# Tuning a helical minibinder against a bacterial 23S rRNA methyltransferase

The target is a bacterial 23S rRNA methyltransferase, an enzyme that adds methyl groups to RNA of the large ribosomal subunit.

Target sequence: MTHNTPAQHTKSATDGGESGEPPTKKRFERRVKRTSSLTERGFACIALDRPTDGVNVGHTLRAALGFGARMVILGGADPKINVQKLSTDPGRAYRHVPVLEVDEIFDAMPNDCTPVAVEITDNATNLVNFVHPERACYIFGPENGSISSKILNKCQFIVKIPTTMSLNLGMTVNIVMYDRLAKATRSNEA

The binder is a 64-residue miniprotein with two helices and a short N-terminal loop.

Starting design: MRRRARTEEEYQELVELFQEFFDELEEEYEELRENGDEDEDELLEMYMEAMDEQMEELFRRLEG

The two are predicted to dock like this:
């Protein structure tokens, strides 16, 4: 059994070390640590309205760790989704992102977060120019439907990704969370 | 270092990059289903492992 000793190899400024590297957990752990440093300011969480597919919940957990969300809320999730199995996968790099299963998203959302719905509607703000709130909860609809009107009516913003392509839920989560991280990084470097 | 906001065309490129990432994962998942006799929970775990393996490449593409 090979111990996962922290390889304190130099992370070369050049592209060294890509070839032959097998340990997914160690690479992703480094990414999570870097993302955590980049997102010290602000707070983001992700909420899924009635998700039906465990694959999309898994994508959401990875996006949270990879792009800096602090928690995931599953509102009215399909009971067949085994959240515990998704949270206990081998090499759990995701241990520090709580997943809250609730009937109502707003019961779990922190009160000081701005609710931002991600939905393709005619009146949605284009993500290109969207300024992410410092403390935000991003709310996404189910795979084969829309965010409920009860939730939409409580959202301060509705944003859309500017594309004509049909996007699956996991991809939509990843793109929005990447956009938040990228915009925060550019602001800090300026 | 880029300081400007992305254009809509650059967002389309971003969407295509994520689509490629997801397509590669879905192809790998279908291969696992066809070649294995694991149950759905095991297939999901294998899919999550494949995703973890590819996350670093995704980030490399996003940063390039």
């Amino acid at each position: 059994m090979t111990h996962n000793t922290p390889a304190q190899h130099t992370k070369s400024a050049t592209d060294g070390g890509e070839s032959g590297e097998p340990p997914t957990k160690k690479r992703f752990e480094r990414r999570v640590k870097r993302t955590s440093s980049l997102t010290e300011r602000g707070f983001a969480c992700i909420a899924l309205d009635r998700p039906t597919d465990g694959v999309n919940v898994g994508h959401t957990l990875r996006a949270a760790l990879g792009f800096g969300a602090r928690m995931v809320i599953l509102g009215g999730a399909d009971p067949k989704i085994n959240v515990q199995k998704l949270s206990t996968d081998p090499g759990r790099a995701y241990r520090h992102v709580p997943v809250l299963e609730v009937d109502e998203i707003f019961d779990a959302m922190p009160n000081d977060c701005t609710p931002v719905a991600v939905e393709i509607t005619d009146n949605a703000t284009n993500l290109v120019n969207f300024v992410h709130p410092e403390r935000a909860c991003y709310i996404f609809g189910p795979e084969n439907g829309s965010i409920s009107s009860k939730i939409l009516n409580k959202c301060q913003f509705i944003v859309k990704i500017p594309t004509t392509m049909s996007l699956n839920l996991g991809m939509t989560v990843n793109i929005v969370m990447y956009d938040r991280l990228a915009k925060a990084t550019r602001s800090n470097e300026a | 270092m880029r300081r400007r906001a992305r254009t809509e065309e650059e967002y389309q490129e971003l969407v295509e990059l994520f689509q490629e990432f997801f397509d590669e994962l879905e192809e790998e998942y279908e291969e696992l289903r066809e070649n294995g006799d694991e149950d759905e929970d095991e297939l999901l775990e294998m899919y999550m492992e494949a995703m973890d393996e590819q996350m670093e490449e995704l980030f490399r593409r996003l940063e390039g």

The site on the target is mostly helical. It includes His59, Arg62 and Phe67, a stretch from Met171 through Tyr178 to Arg186, and neighbouring patches around Val128 and Pro162. All structures and outcomes here come from computed models of the complex, with nothing measured. Each round changes the best design so far, called the parent sequence.

1. What happens when A5T and Y11M are made together? Computed binding goes up, and both are carried forward. In the binder's first helix, Met11 keeps the old tyrosine's contacts with the target's Leu127, Val128 and Pro162 but gives up its hydrogen bond to Asp179, which now pairs with binder Arg6. In the loop, Thr5 meets the target's Asn129 and makes a backbone hydrogen bond to Arg186, which alanine only grazed. A flexible methionine plausibly suits this greasy patch, but neither change can be credited alone.

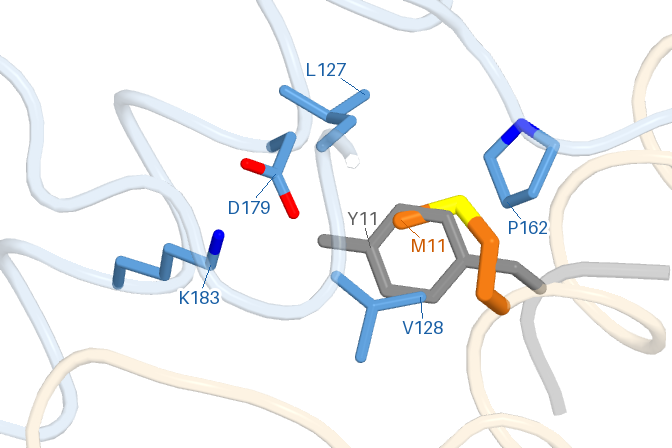
Y11M beside target Leu127, Val128, Pro162 and Asp179, with the old side chain gray, the new one orange and target residues blue. Only one of the repeated predictions is pictured each time, with dashes for its possible hydrogen bonds; the text counts only contacts that most of the models share.

2. How does the binder respond to L14F and L62V? Computed binding goes down sharply, and both are dropped. The two leucines, one on each binder helix, lie against the target's Tyr178, and Leu62 also reaches Phe67. Phenylalanine may crowd this spot, or the shorter valine may underfill it, but the variant has no reliable placement to check either idea against.

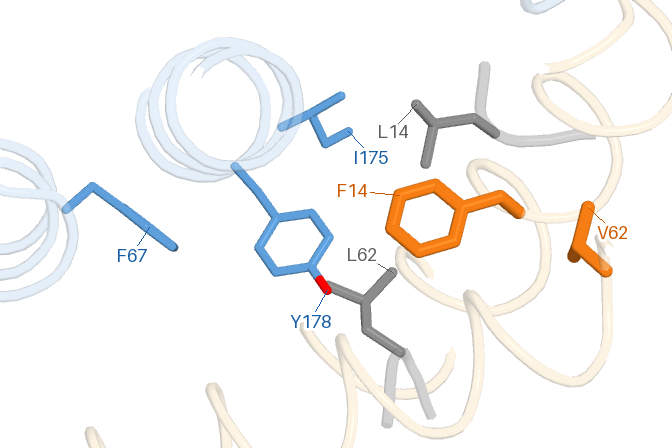
L14F and L62V near target Phe67, Ile175 and Tyr178.

3. What about R4Q with L62S? The pair is expected to reduce affinity greatly, so the parent sequence stays. Binder Arg4 rests on the target's Val131 from the loop, while Leu62 covers Phe67 and Tyr178. The variant cannot be docked with confidence. A small, polar serine seems a poor partner for aromatic rings, though R4Q may contribute too.

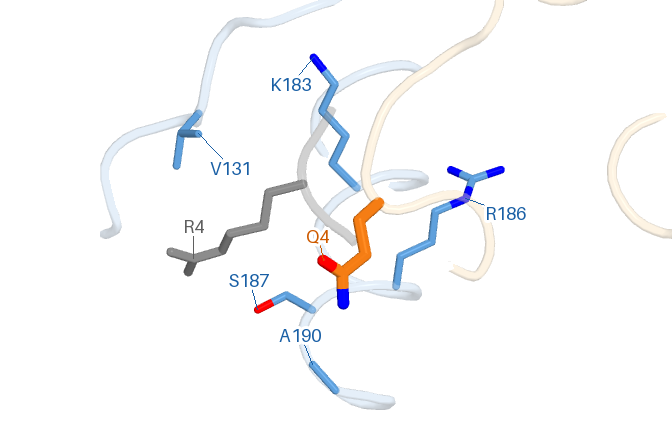
R4Q near target Val131, Lys183 and Arg186.

4. What does reversing a loop charge with R6D do? Computed binding goes up by a wide margin, giving a new parent sequence. Binder Arg6 had a salt bridge with the target's Asp179 and a backbone hydrogen bond with Val128, but it also sat near the positive Lys183 and Arg186. Asp6 forms a salt bridge with Arg186 instead, probably turning repulsion into attraction. The loop's contacts rearrange as well: Arg4 and Thr5 lose earlier partners, while Met1 settles on the target's Tyr178, Leu181 and Ala182.

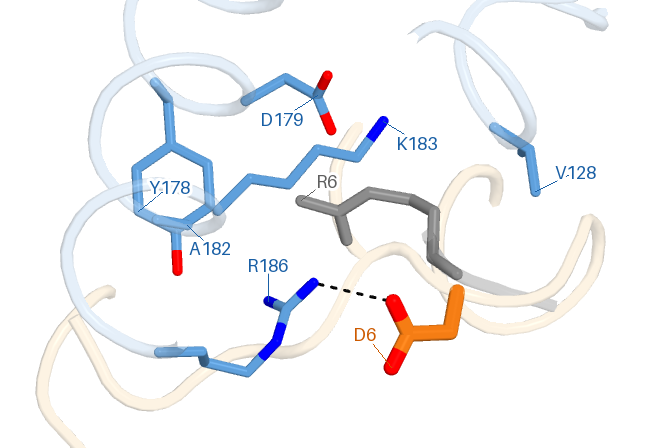
R6D among target Asp179, Lys183 and Arg186.

5. How does R2L play out in the same loop? Computed binding holds about level, and the change is not kept. Binder Arg2 only brushes the target's Tyr178, whereas Leu2 nestles against Tyr178, Leu181 and Ala182. Met1 loses those very contacts, so one hydrophobic side chain seems simply to replace another.

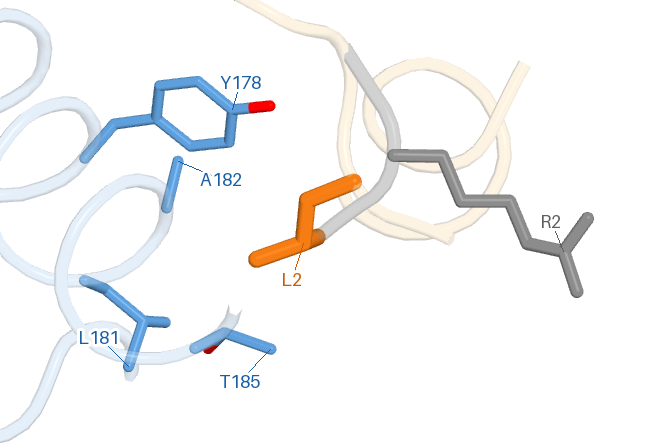
R2L beside target Tyr178, Leu181 and Ala182.

6. What is the effect of Q12R in the first helix? Expected affinity is essentially unchanged, and the parent sequence stands. Binder Gln12 hydrogen-bonds to the target's Thr163, while arginine finds no lasting partner. Binder Val15 and Gln19 also slip off the target's Met165. These contacts appear dispensable here.

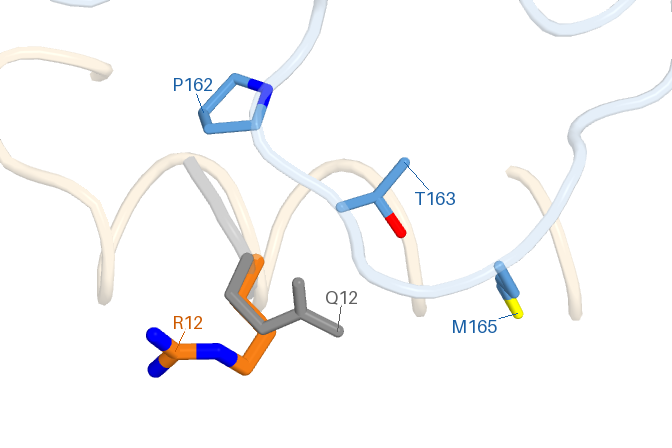
Q12R near target Pro162, Thr163 and Met165.

7. Where do M11K and E56L lead? Computed binding goes down steeply, with no dependable model of the complex, and both are discarded. Binder Met11 sits among the target's Leu127, Val128, Ile161 and Pro162, where burying a lysine's charge would likely be costly. Glu56, on the second helix, touches the target's Arg27, so losing that acid could also matter.

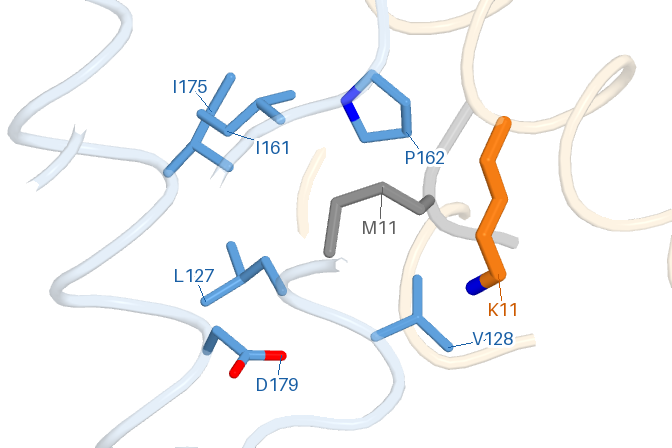
M11K among target Leu127, Val128, Ile161 and Pro162.

8. What follows from L14P and D41N? Together they are expected to reduce affinity greatly, and neither is kept. Binder Pro14 still touches the target's Tyr178, but proline lacks the backbone hydrogen that a helix relies on. Neutral Asn41, in the second helix, loses aspartate's salt bridge to the target's Lys85. The binder shifts and Met1 leaves its patch, for which either change could be responsible.

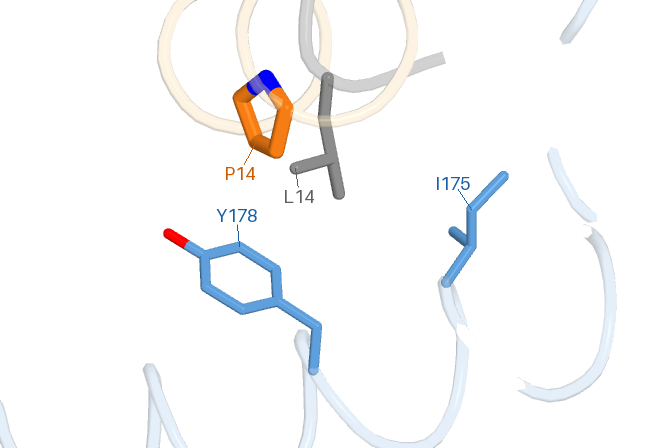
L14P beside target Ile175 and Tyr178.

9. What does E16Q do? Computed binding stays about the same, and the binder keeps Glu16. Neither the acid nor the amide has a steady partner on the target, which probably explains why the charge at this first-helix position matters so little.

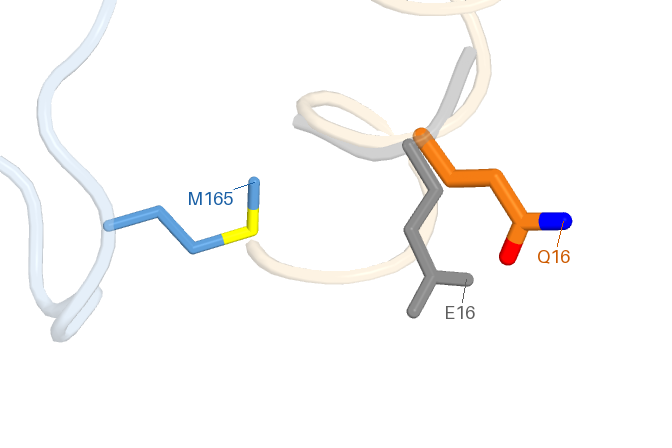
E16Q near target Met165.

10. How do V15E and E56D fare? Computed binding goes down heavily, and the parent sequence remains. Binder Val15 faces the target's Met165 and Ile175, nonpolar neighbours that offer a glutamate little compensation for shedding water. Asp56 keeps the charge of Glu56 but has less reach toward the target's Arg27. Val15 looks the likelier trouble spot, though no trustworthy pose emerges to confirm it.

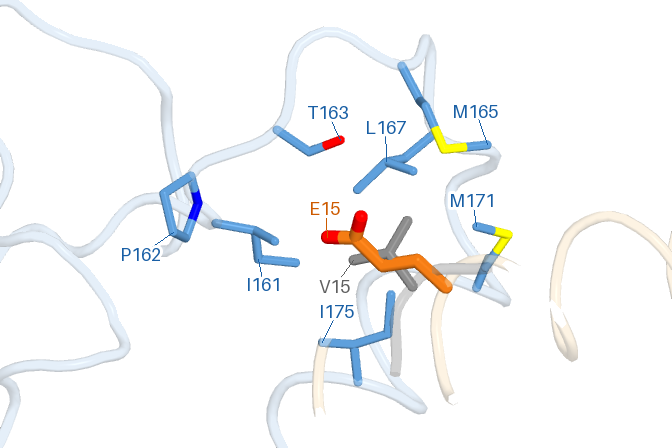
V15E near target Met165 and Ile175, with the variant laid onto the earlier design's pose.

11. What comes of F22M with L62R? The combination is expected to reduce affinity severely and is set aside. Binder Phe22, in the first helix, contacts the target's His59, Asn168, Gly170 and Met171. Methionine removes that ring, while Arg62 in the binder brings a charge to the position facing target Phe67 and Tyr178. The variant's placement is uncertain. Every replacement of Leu62 has accompanied a large drop, though always alongside another change.

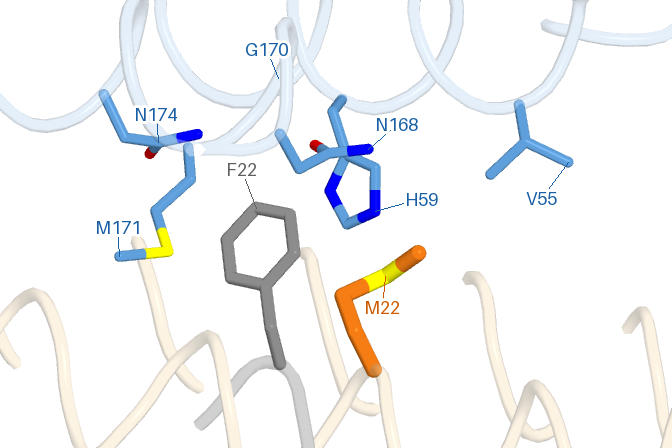
F22M near target His59, Asn168 and Met171, with the variant laid onto the earlier design's pose.

12. And F22H on its own? It is expected to enhance affinity and joins the parent sequence. Binder His22 keeps contact with the target's Asn168 and Met171 but lets go of His59 and Gly170. The neighbouring binder Phe21 now engages His59 and Met171, while a few contacts elsewhere on the first helix fade. The smaller, more polar ring may suit Asn168 while making room for Phe21.

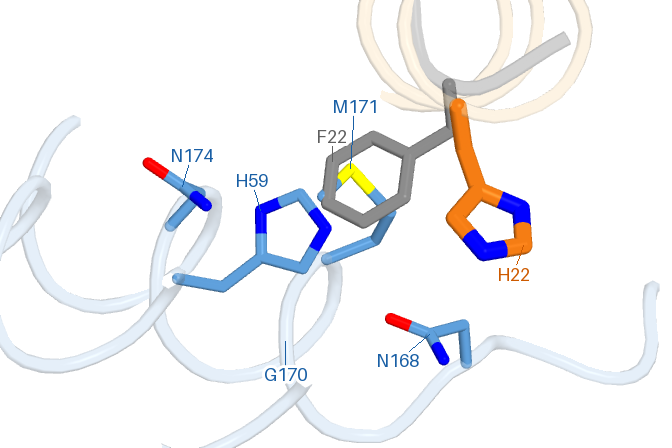
F22H beside target His59, Asn168 and Met171.

13. What happens with R2L and D52A together? Computed binding goes down, so neither is adopted. Binder Leu2 again takes over the target's Tyr178 and Leu181 from Met1. In the second helix, Asp52 had a salt bridge with the target's Arg62, which alanine can only skim. Since R2L made little difference earlier, the lost charge pair is the likelier cause.

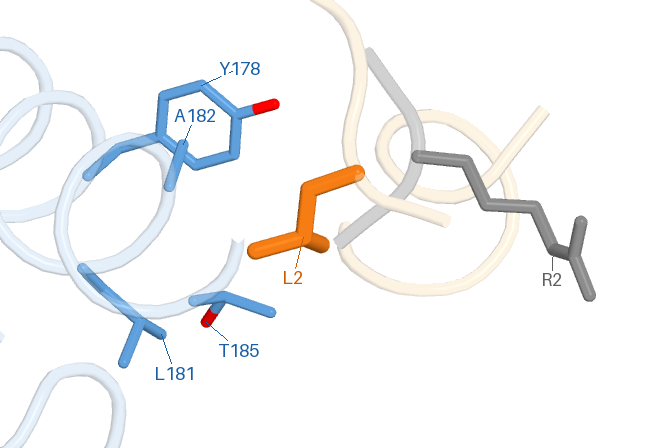
R2L near target Tyr178, Leu181 and Ala182.

14. What do the larger side chains of V15I and M55F bring? They are expected to reduce affinity, and the parent sequence is retained. Binder Ile15 touches the target's Ile161 in place of valine's partners, Thr163 and Ile175. On the second helix, Phe55 lies against the target's Arg62 just as methionine did. Met1 loses its hold on target Phe67, Tyr178 and Leu181. The extra bulk may disturb the fit, but the contacts do not reveal which change is at fault.

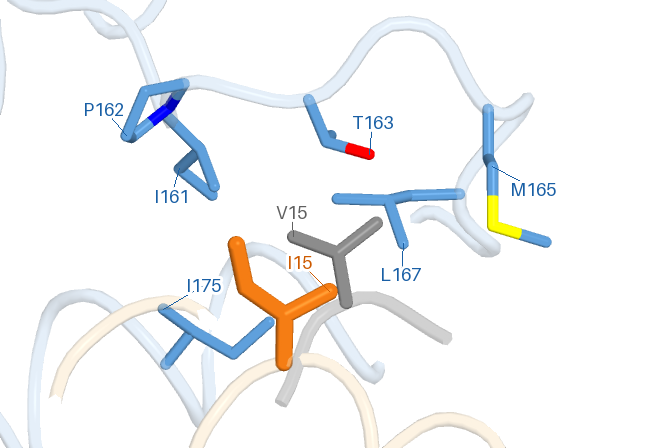
V15I among target Ile161, Thr163 and Ile175.

15. How does the second helix take M51K? Computed binding goes down a long way, and methionine stays. Binder Met51 lies against the target's His59 and Arg62, whereas lysine leaves both and only grazes Asn174. The whole binder shifts, and Met1 loses its contacts too. A positive charge beside the target's arginine is probably repelled where a neutral chain fits comfortably.

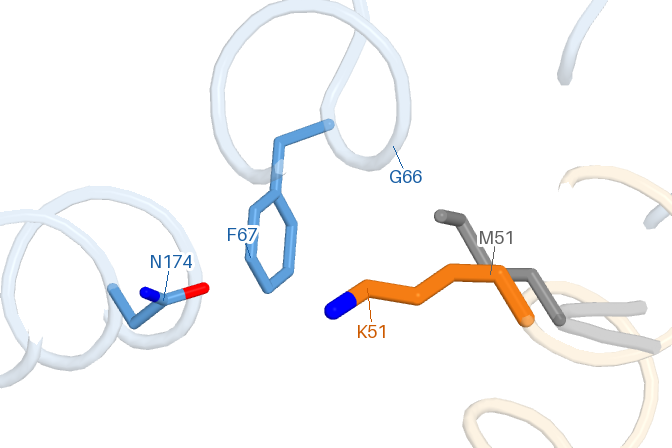
M51K with target Gly66, Phe67 and Asn174, showing the old binder laid onto the new pose.

16. What does R2L do alone, now that the binder carries His22? Computed binding hardly moves, and Arg2 is kept. Leu2 covers the target's Tyr178, Leu181 and Ala182, while binder Met1 withdraws from Phe67, Tyr178 and Leu181. Because this exchange is neutral on the same parent sequence, D52A most likely caused the drop in round 13.

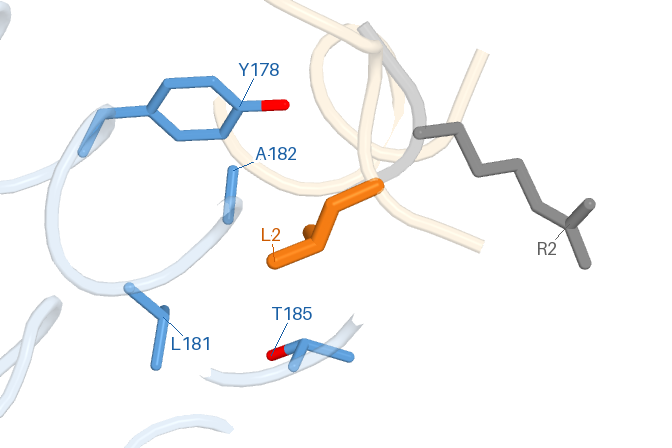
R2L against target Tyr178, Leu181 and Ala182.

The best design is the one from round 12, carrying A5T, R6D, Y11M and F22H. Its interface is modelled with confidence, and its computed binding is far above that of the starting design.

Final design: MRRRTDTEEEMQELVELFQEFHDELEEEYEELRENGDEDEDELLEMYMEAMDEQMEELFRRLEG

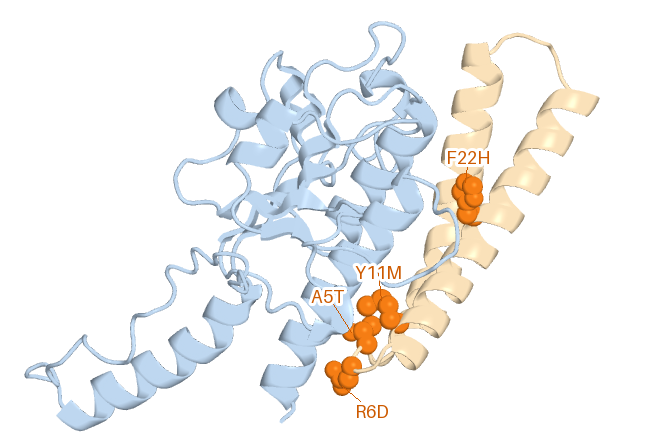
The whole final complex, with the target pale blue, the binder pale orange and side chains that differ from the start as orange spheres.

So what does this target want? The predictions favor a hydrophobic core around its Phe67, Ile175 and Tyr178, supplied by binder Leu14, Val15, Phe18, Phe59 and Leu62, with Met11 covering the target's Leu127, Val128 and Pro162. Phe18 and Phe59 were never varied, and the others only in paired changes, so their individual roles are inferred. One hydrophobic loop residue appears enough for the target's Leu181 and Ala182. Near its Asn168 and Met171, histidine is favored over phenylalanine at binder position 22.

The models also favor acids opposite the target's arginines, with binder Asp6 facing Arg186 and Asp52 facing Arg62, plus a neutral Met51 against target His59 and Arg62. Binder positions 12 and 16 look more forgiving. The clearest things to avoid are positive charges at binder positions 6 and 51 and loss of the acid at 52. With less certainty, the predictions also argue against charges at 11, 15 and 62, a smaller residue at 62, proline in the first helix, and extra bulk at 14, 15 or 55.